Q: The target is an ImmA/IrrE family metallo-endopeptidase from Oscillospiraceae: MLGISCSEIRKKVRRLVSRYKTSDPSELCRCMDIILCEADFGNSETAIKAMTMTVSRVSCIQYSRTLPDVVRHFIIAHELGHAVLHRRNHIDTGFFDDVSVTEREANLFAAELLFGESRELYEKMKNSEGSLFQFAAEYKVPYELLAYKIEIMKDEGYDVPELPYRPDSRFLGGNLWNEKCCNCG

The starting design is a 67-residue minibinder: MSQEVLELKSQVEQKVYELATSGKNPKENRLRIGQIFTLFPEYLNAVKEGDKKKAERLKQKTLEKIQ

Where do they meet?

A: Binder helix 1 lies against target Val55, Ser56, His90 and Ile91. Helix 2 crosses the target's strands at Ile35, Met51, Met53 and Gln62 and reaches the loop from Asp40 to Ile48. Every structure here, and every gain, loss or tie, is computed rather than measured.

Q: In which direction does the first step, M1P, push binding?

A: Upward in the prediction, making this the running best. Binder Met1 rests on target Phe96, whereas proline only grazes target Thr93. Binder Leu44 also leaves target Phe95. These losses don't readily explain the gain.

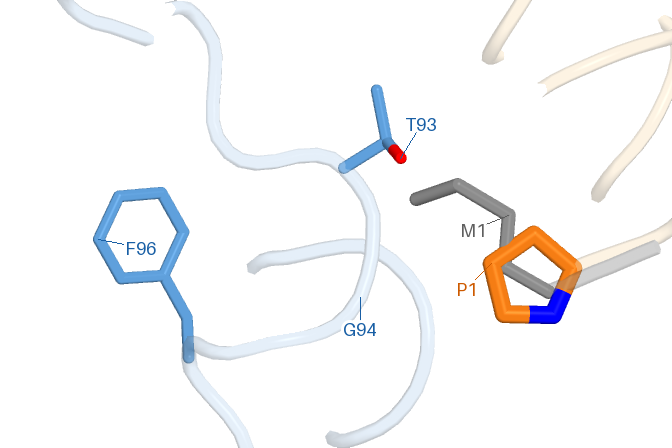
M1P, with the old side chain gray, the new one orange, and target Thr93, Gly94 and Phe96 blue. Only one of the repeated predictions is pictured each time, with dashes for its possible hydrogen bonds; the discussion ignores those that don't recur across predictions.

Q: Does G34Y give better affinity than the running best has?

A: No, poorer predicted affinity. Tyrosine presses on target Ile35 and Cys37, which the glycine hardly reaches, but binder Arg30 loses its hydrogen bond to the backbone of target Asp33. The ring may be too bulky to let helix 2 sit closely.

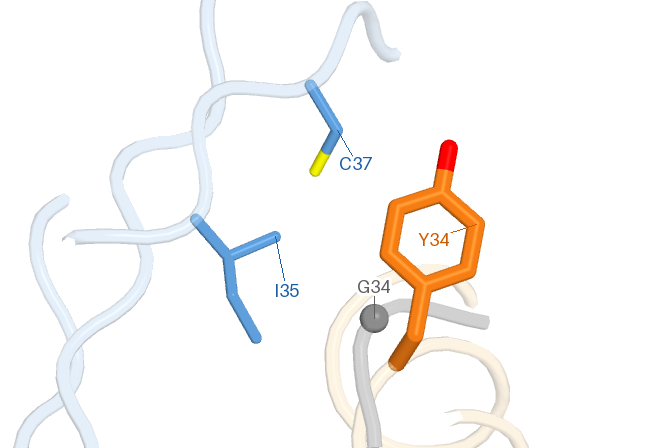
G34Y beside target Ile35 and Cys37.

Q: Is the P1F/E13M variant a poorer binder?

A: Yes, it is predicted to be far poorer. Binder Phe1 meets target Phe95 and Phe96. Binder Met13 touches target Val55, His90 and Ile91 but cannot make glutamate's hydrogen bond to the Ile91 backbone. Either edit could be responsible.

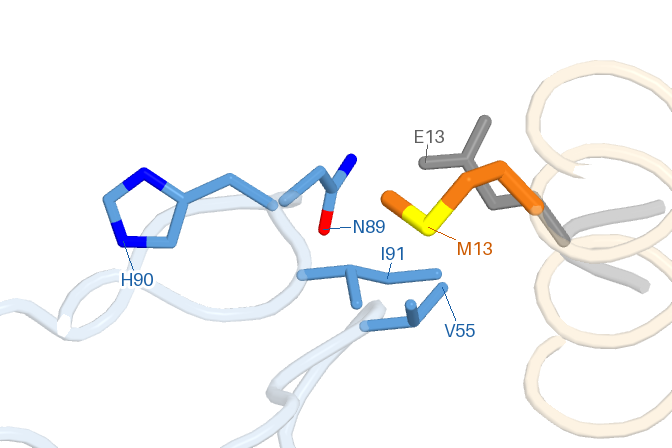
E13M with target Val55, His90 and Ile91.

Q: Which way does K54R move binding?

A: Downward, as modelled. In binder helix 3, lysine scarcely reaches target Asp40, while arginine forms a salt bridge with it and a hydrogen bond to its backbone. That looks favorable and doesn't explain the drop. Elsewhere, helix 1 picks up contacts with target Phe96.

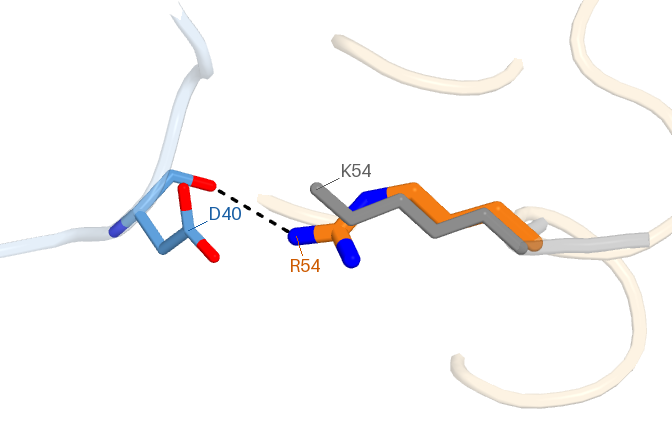
K54R with target Asp40.

Q: Does G34P improve affinity?

A: No, computed affinity is far poorer. Proline leans on target Ile35 and Cys37, while binder Phe37 loses contact with target Val55 and its backbone hydrogen bond to target Gln62. Proline lacks the amide hydrogen a helix relies on, so it may distort helix 2 as well as crowd it.

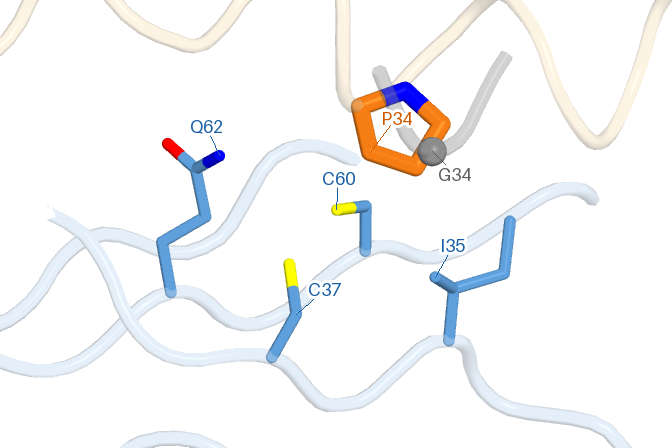
G34P with target Ile35, Cys37, Cys60 and Gln62.

Q: Is Y17W a poorer binder than the running best?

A: Yes, by a large predicted margin. Both rings lie against target Ser56. The larger one may suit this small polar residue badly, though the contacts hardly account for so steep a fall.

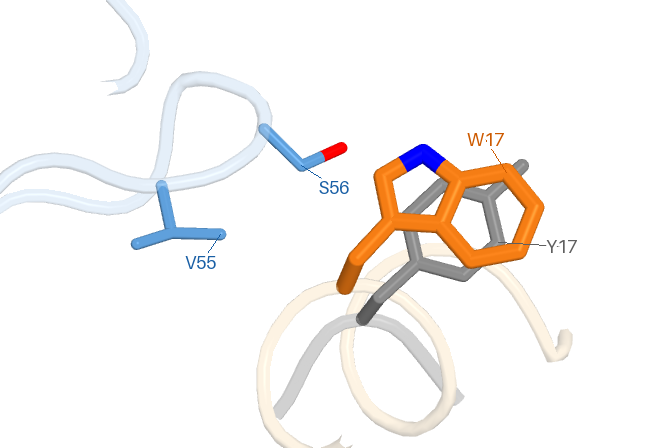
Y17W near target Val55 and Ser56.

Q: Where does L44V push binding?

A: Downward, by the prediction. Binder Leu44 only brushes target Met51 and Thr93, while valine settles against Met51, Phe95 and Phe96. Its branching near the backbone suits helices less well, which might outweigh the added contact.

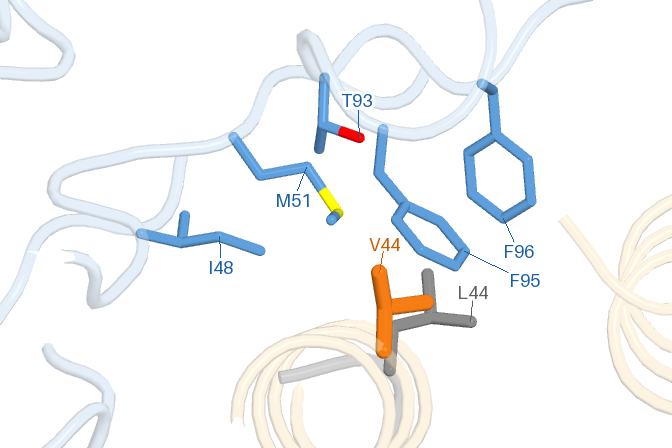
L44V among target Met51, Thr93, Phe95 and Phe96.

Q: Does Y17D give better affinity than the running best, still M1P alone?

A: Yes, better predicted affinity, and the edit is kept. Aspartate holds the contact with target Ser56 and adds a hydrogen bond, plausibly because a carboxylate pairs well with serine. Binder Glu13 also gains target Val55, and binder Leu44 regains target Phe95.

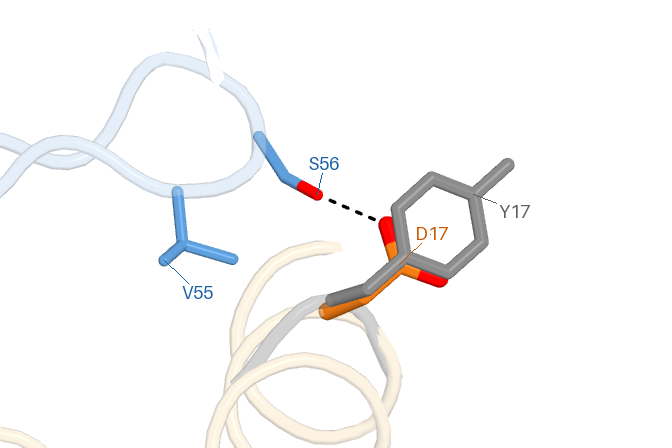
Y17D near target Val55 and Ser56.

Q: Is K9M a poorer binder?

A: No, it is modelled as equivalent, so lysine stays. Binder Lys9 lies against target Ile91 and Thr93, and methionine keeps only Thr93. The positive charge seems to matter little here.

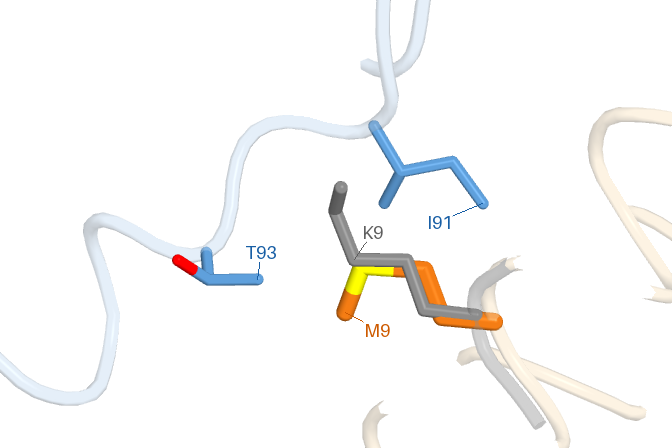
K9M with target Ile91 and Thr93.

Q: With Asp17 in the binder, which way does K54R push binding?

A: Nowhere; predicted binding stays put, and the edit is dropped. Arginine again turns a glancing contact with target Asp40 into a salt bridge and a backbone hydrogen bond. The cost of stripping water from these charges may cancel their benefit.

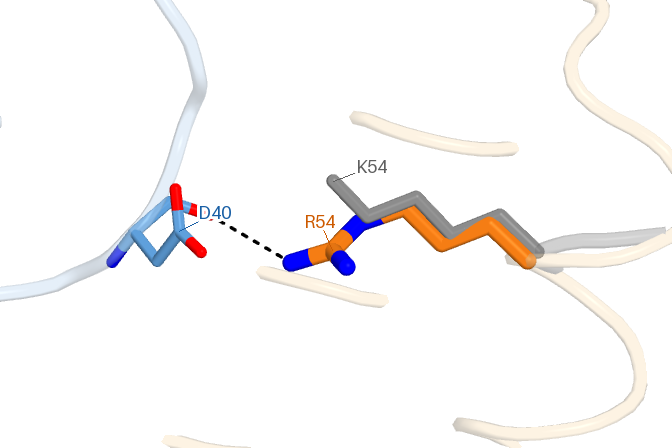
K54R beside target Asp40.

Q: Does P41A/E49M give better affinity?

A: Yes, computed affinity improves, and both edits carry forward. Binder Ala41 keeps target Phe41 and Gln62 but gives up proline's contacts with Met51 and Met53. Binder Met49 rests on target Ala47, without glutamate's hydrogen bonds to Ser44, Thr46 and Ala47. Meanwhile binder Ile33, Phe37 and Thr38 gain target Val58, Ile91 and Gln62, respectively. Removing proline may let helix 2 seat better, but neither edit is tested alone.

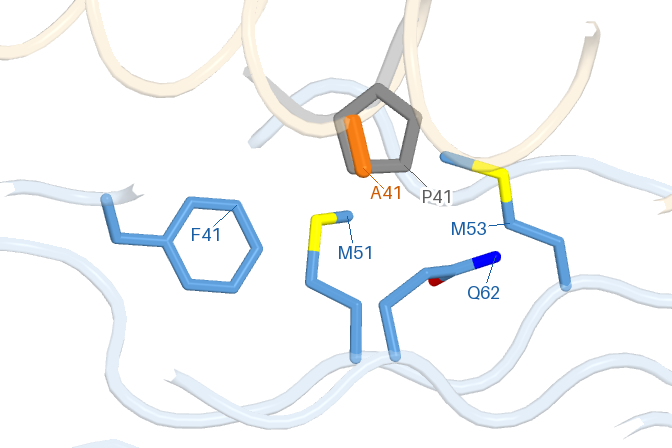
P41A with target Phe41, Met51, Met53 and Gln62.

Q: Is A41G a poorer binder than that?

A: No, an equivalent one by prediction, so alanine remains. Glycine only skims target Phe41 and Gln62, where alanine makes firm contact. Binder Thr38 loses target Gln62, while the backbone of binder Phe37 gains a hydrogen bond to it. The methyl group appears dispensable.

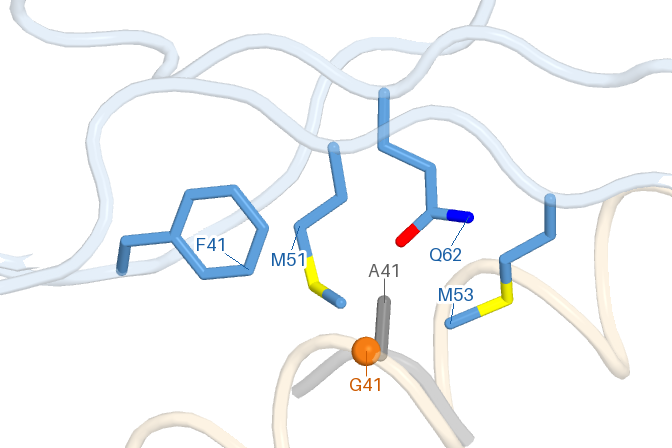
A41G with target Phe41, Met51, Met53 and Gln62.

Q: In which direction does D17Y/K54E push binding?

A: Neither way in the model, and the running best stands. Binder Tyr17 touches target Ser56 without the hydrogen bond, and binder Glu54 loses lysine's faint contact with target Asp40. Aspartate's earlier advantage may depend on its surroundings, or K54E may offset its loss; this step cannot distinguish the two.

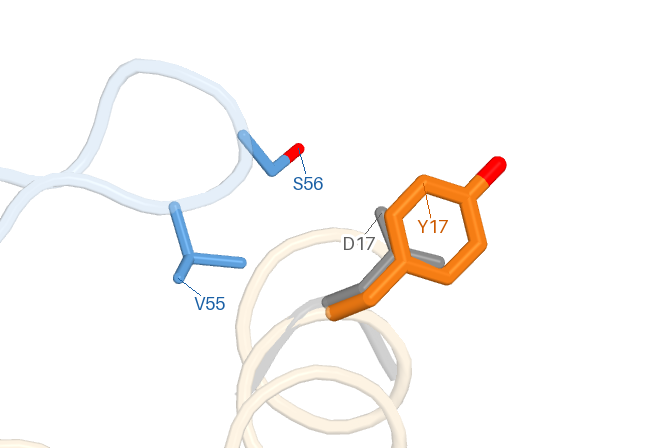
D17Y near target Val55 and Ser56.

Q: Does E13L/E42L improve affinity?

A: No, it is expected to be poorer. Binder Leu13 keeps target Ile91 but loses Val55. Binder Leu42 keeps target Asp40 and Phe41 but loses Ala39 and the hydrogen bond to the Asp40 backbone. Leucine cannot satisfy a polar backbone group, which may contribute, though the two edits aren't separated.

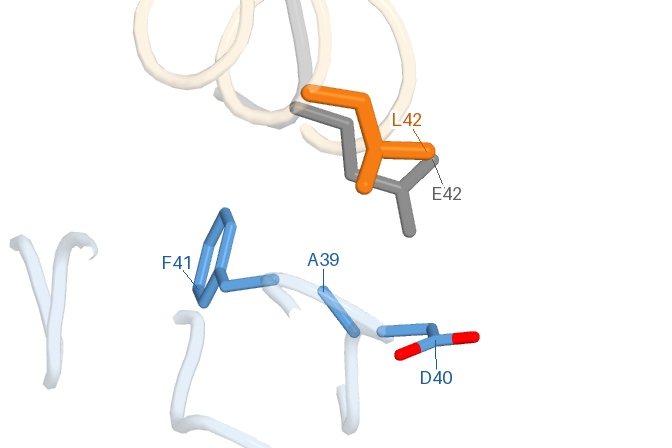
E42L with target Ala39, Asp40 and Phe41.

Q: Is F40Y a poorer binder?

A: No, it is predicted to be equivalent, and it isn't kept. Binder Phe40 touches target Met53 and Ile91, while tyrosine keeps only Ile91. A new hydrogen bond from binder Lys9 to the target's Ile91 backbone may compensate.

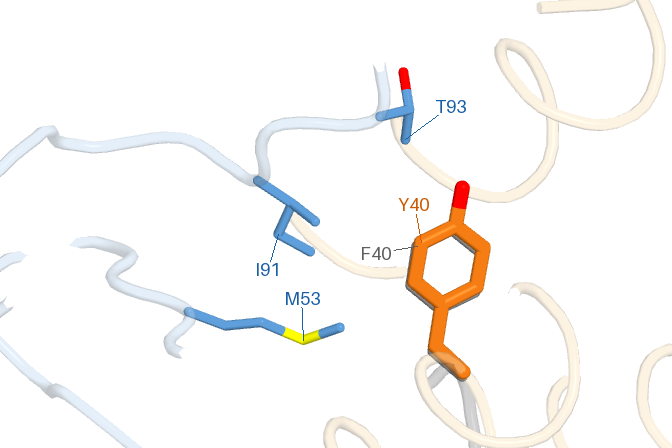
F40Y with target Met53, Ile91 and Thr93.

Q: Which design is best overall?

A: M1P/Y17D/P41A/E49M, predicted to bind far better than the start, with a confidently modelled interface: PSQEVLELKSQVEQKVDELATSGKNPKENRLRIGQIFTLFAEYLNAVKMGDKKKAERLKQKTLEKIQ

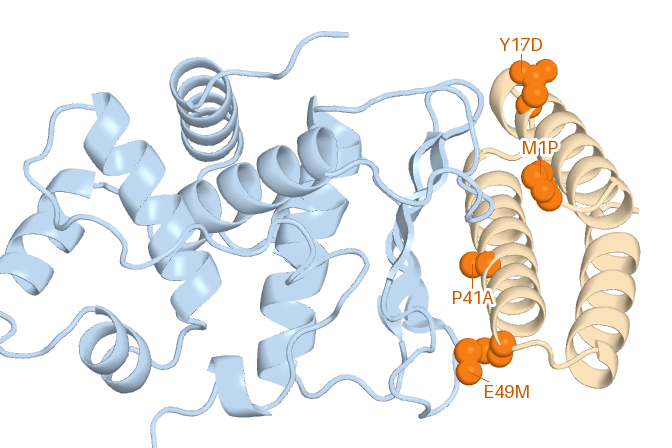
The final complex, with the target pale blue, the binder pale orange and the side chains that differ from the start as orange spheres.

Q: What does this target want from a binder?

A: The predictions favor a hydrophobic center with polar edges. Binder Val12, Val16, Ile33, Phe37, Phe40 and Leu44 cover target Ile35, Met51, Met53, Val55, Val58 and Ile91. Around them, binder Arg30 pairs with target Asp33, and binder Glu42, Asn45 and Lys48 hydrogen-bond to the backbone of the target's Asp40 to Ile48 loop. Most of these positions go unedited, so their roles rest on the modelled structure.

In the binder, the predictions favor proline at 1, glycine at 34, leucine over valine at 44, and alanine or glycine at 41 together with methionine at 49. Aspartate at 17 suits target Ser56, though its edge over tyrosine may depend on context. Position 9 tolerates methionine, and 40 tolerates tyrosine.

They disfavor tyrosine or proline at 34, tryptophan at 17, and both paired edits that make position 13 hydrophobic. Extra contact is no guarantee of improvement: the salt bridge from binder position 54 brings no predicted gain, and every variant that adds contact with target Phe96 fares worse, although that pattern doesn't establish a cause.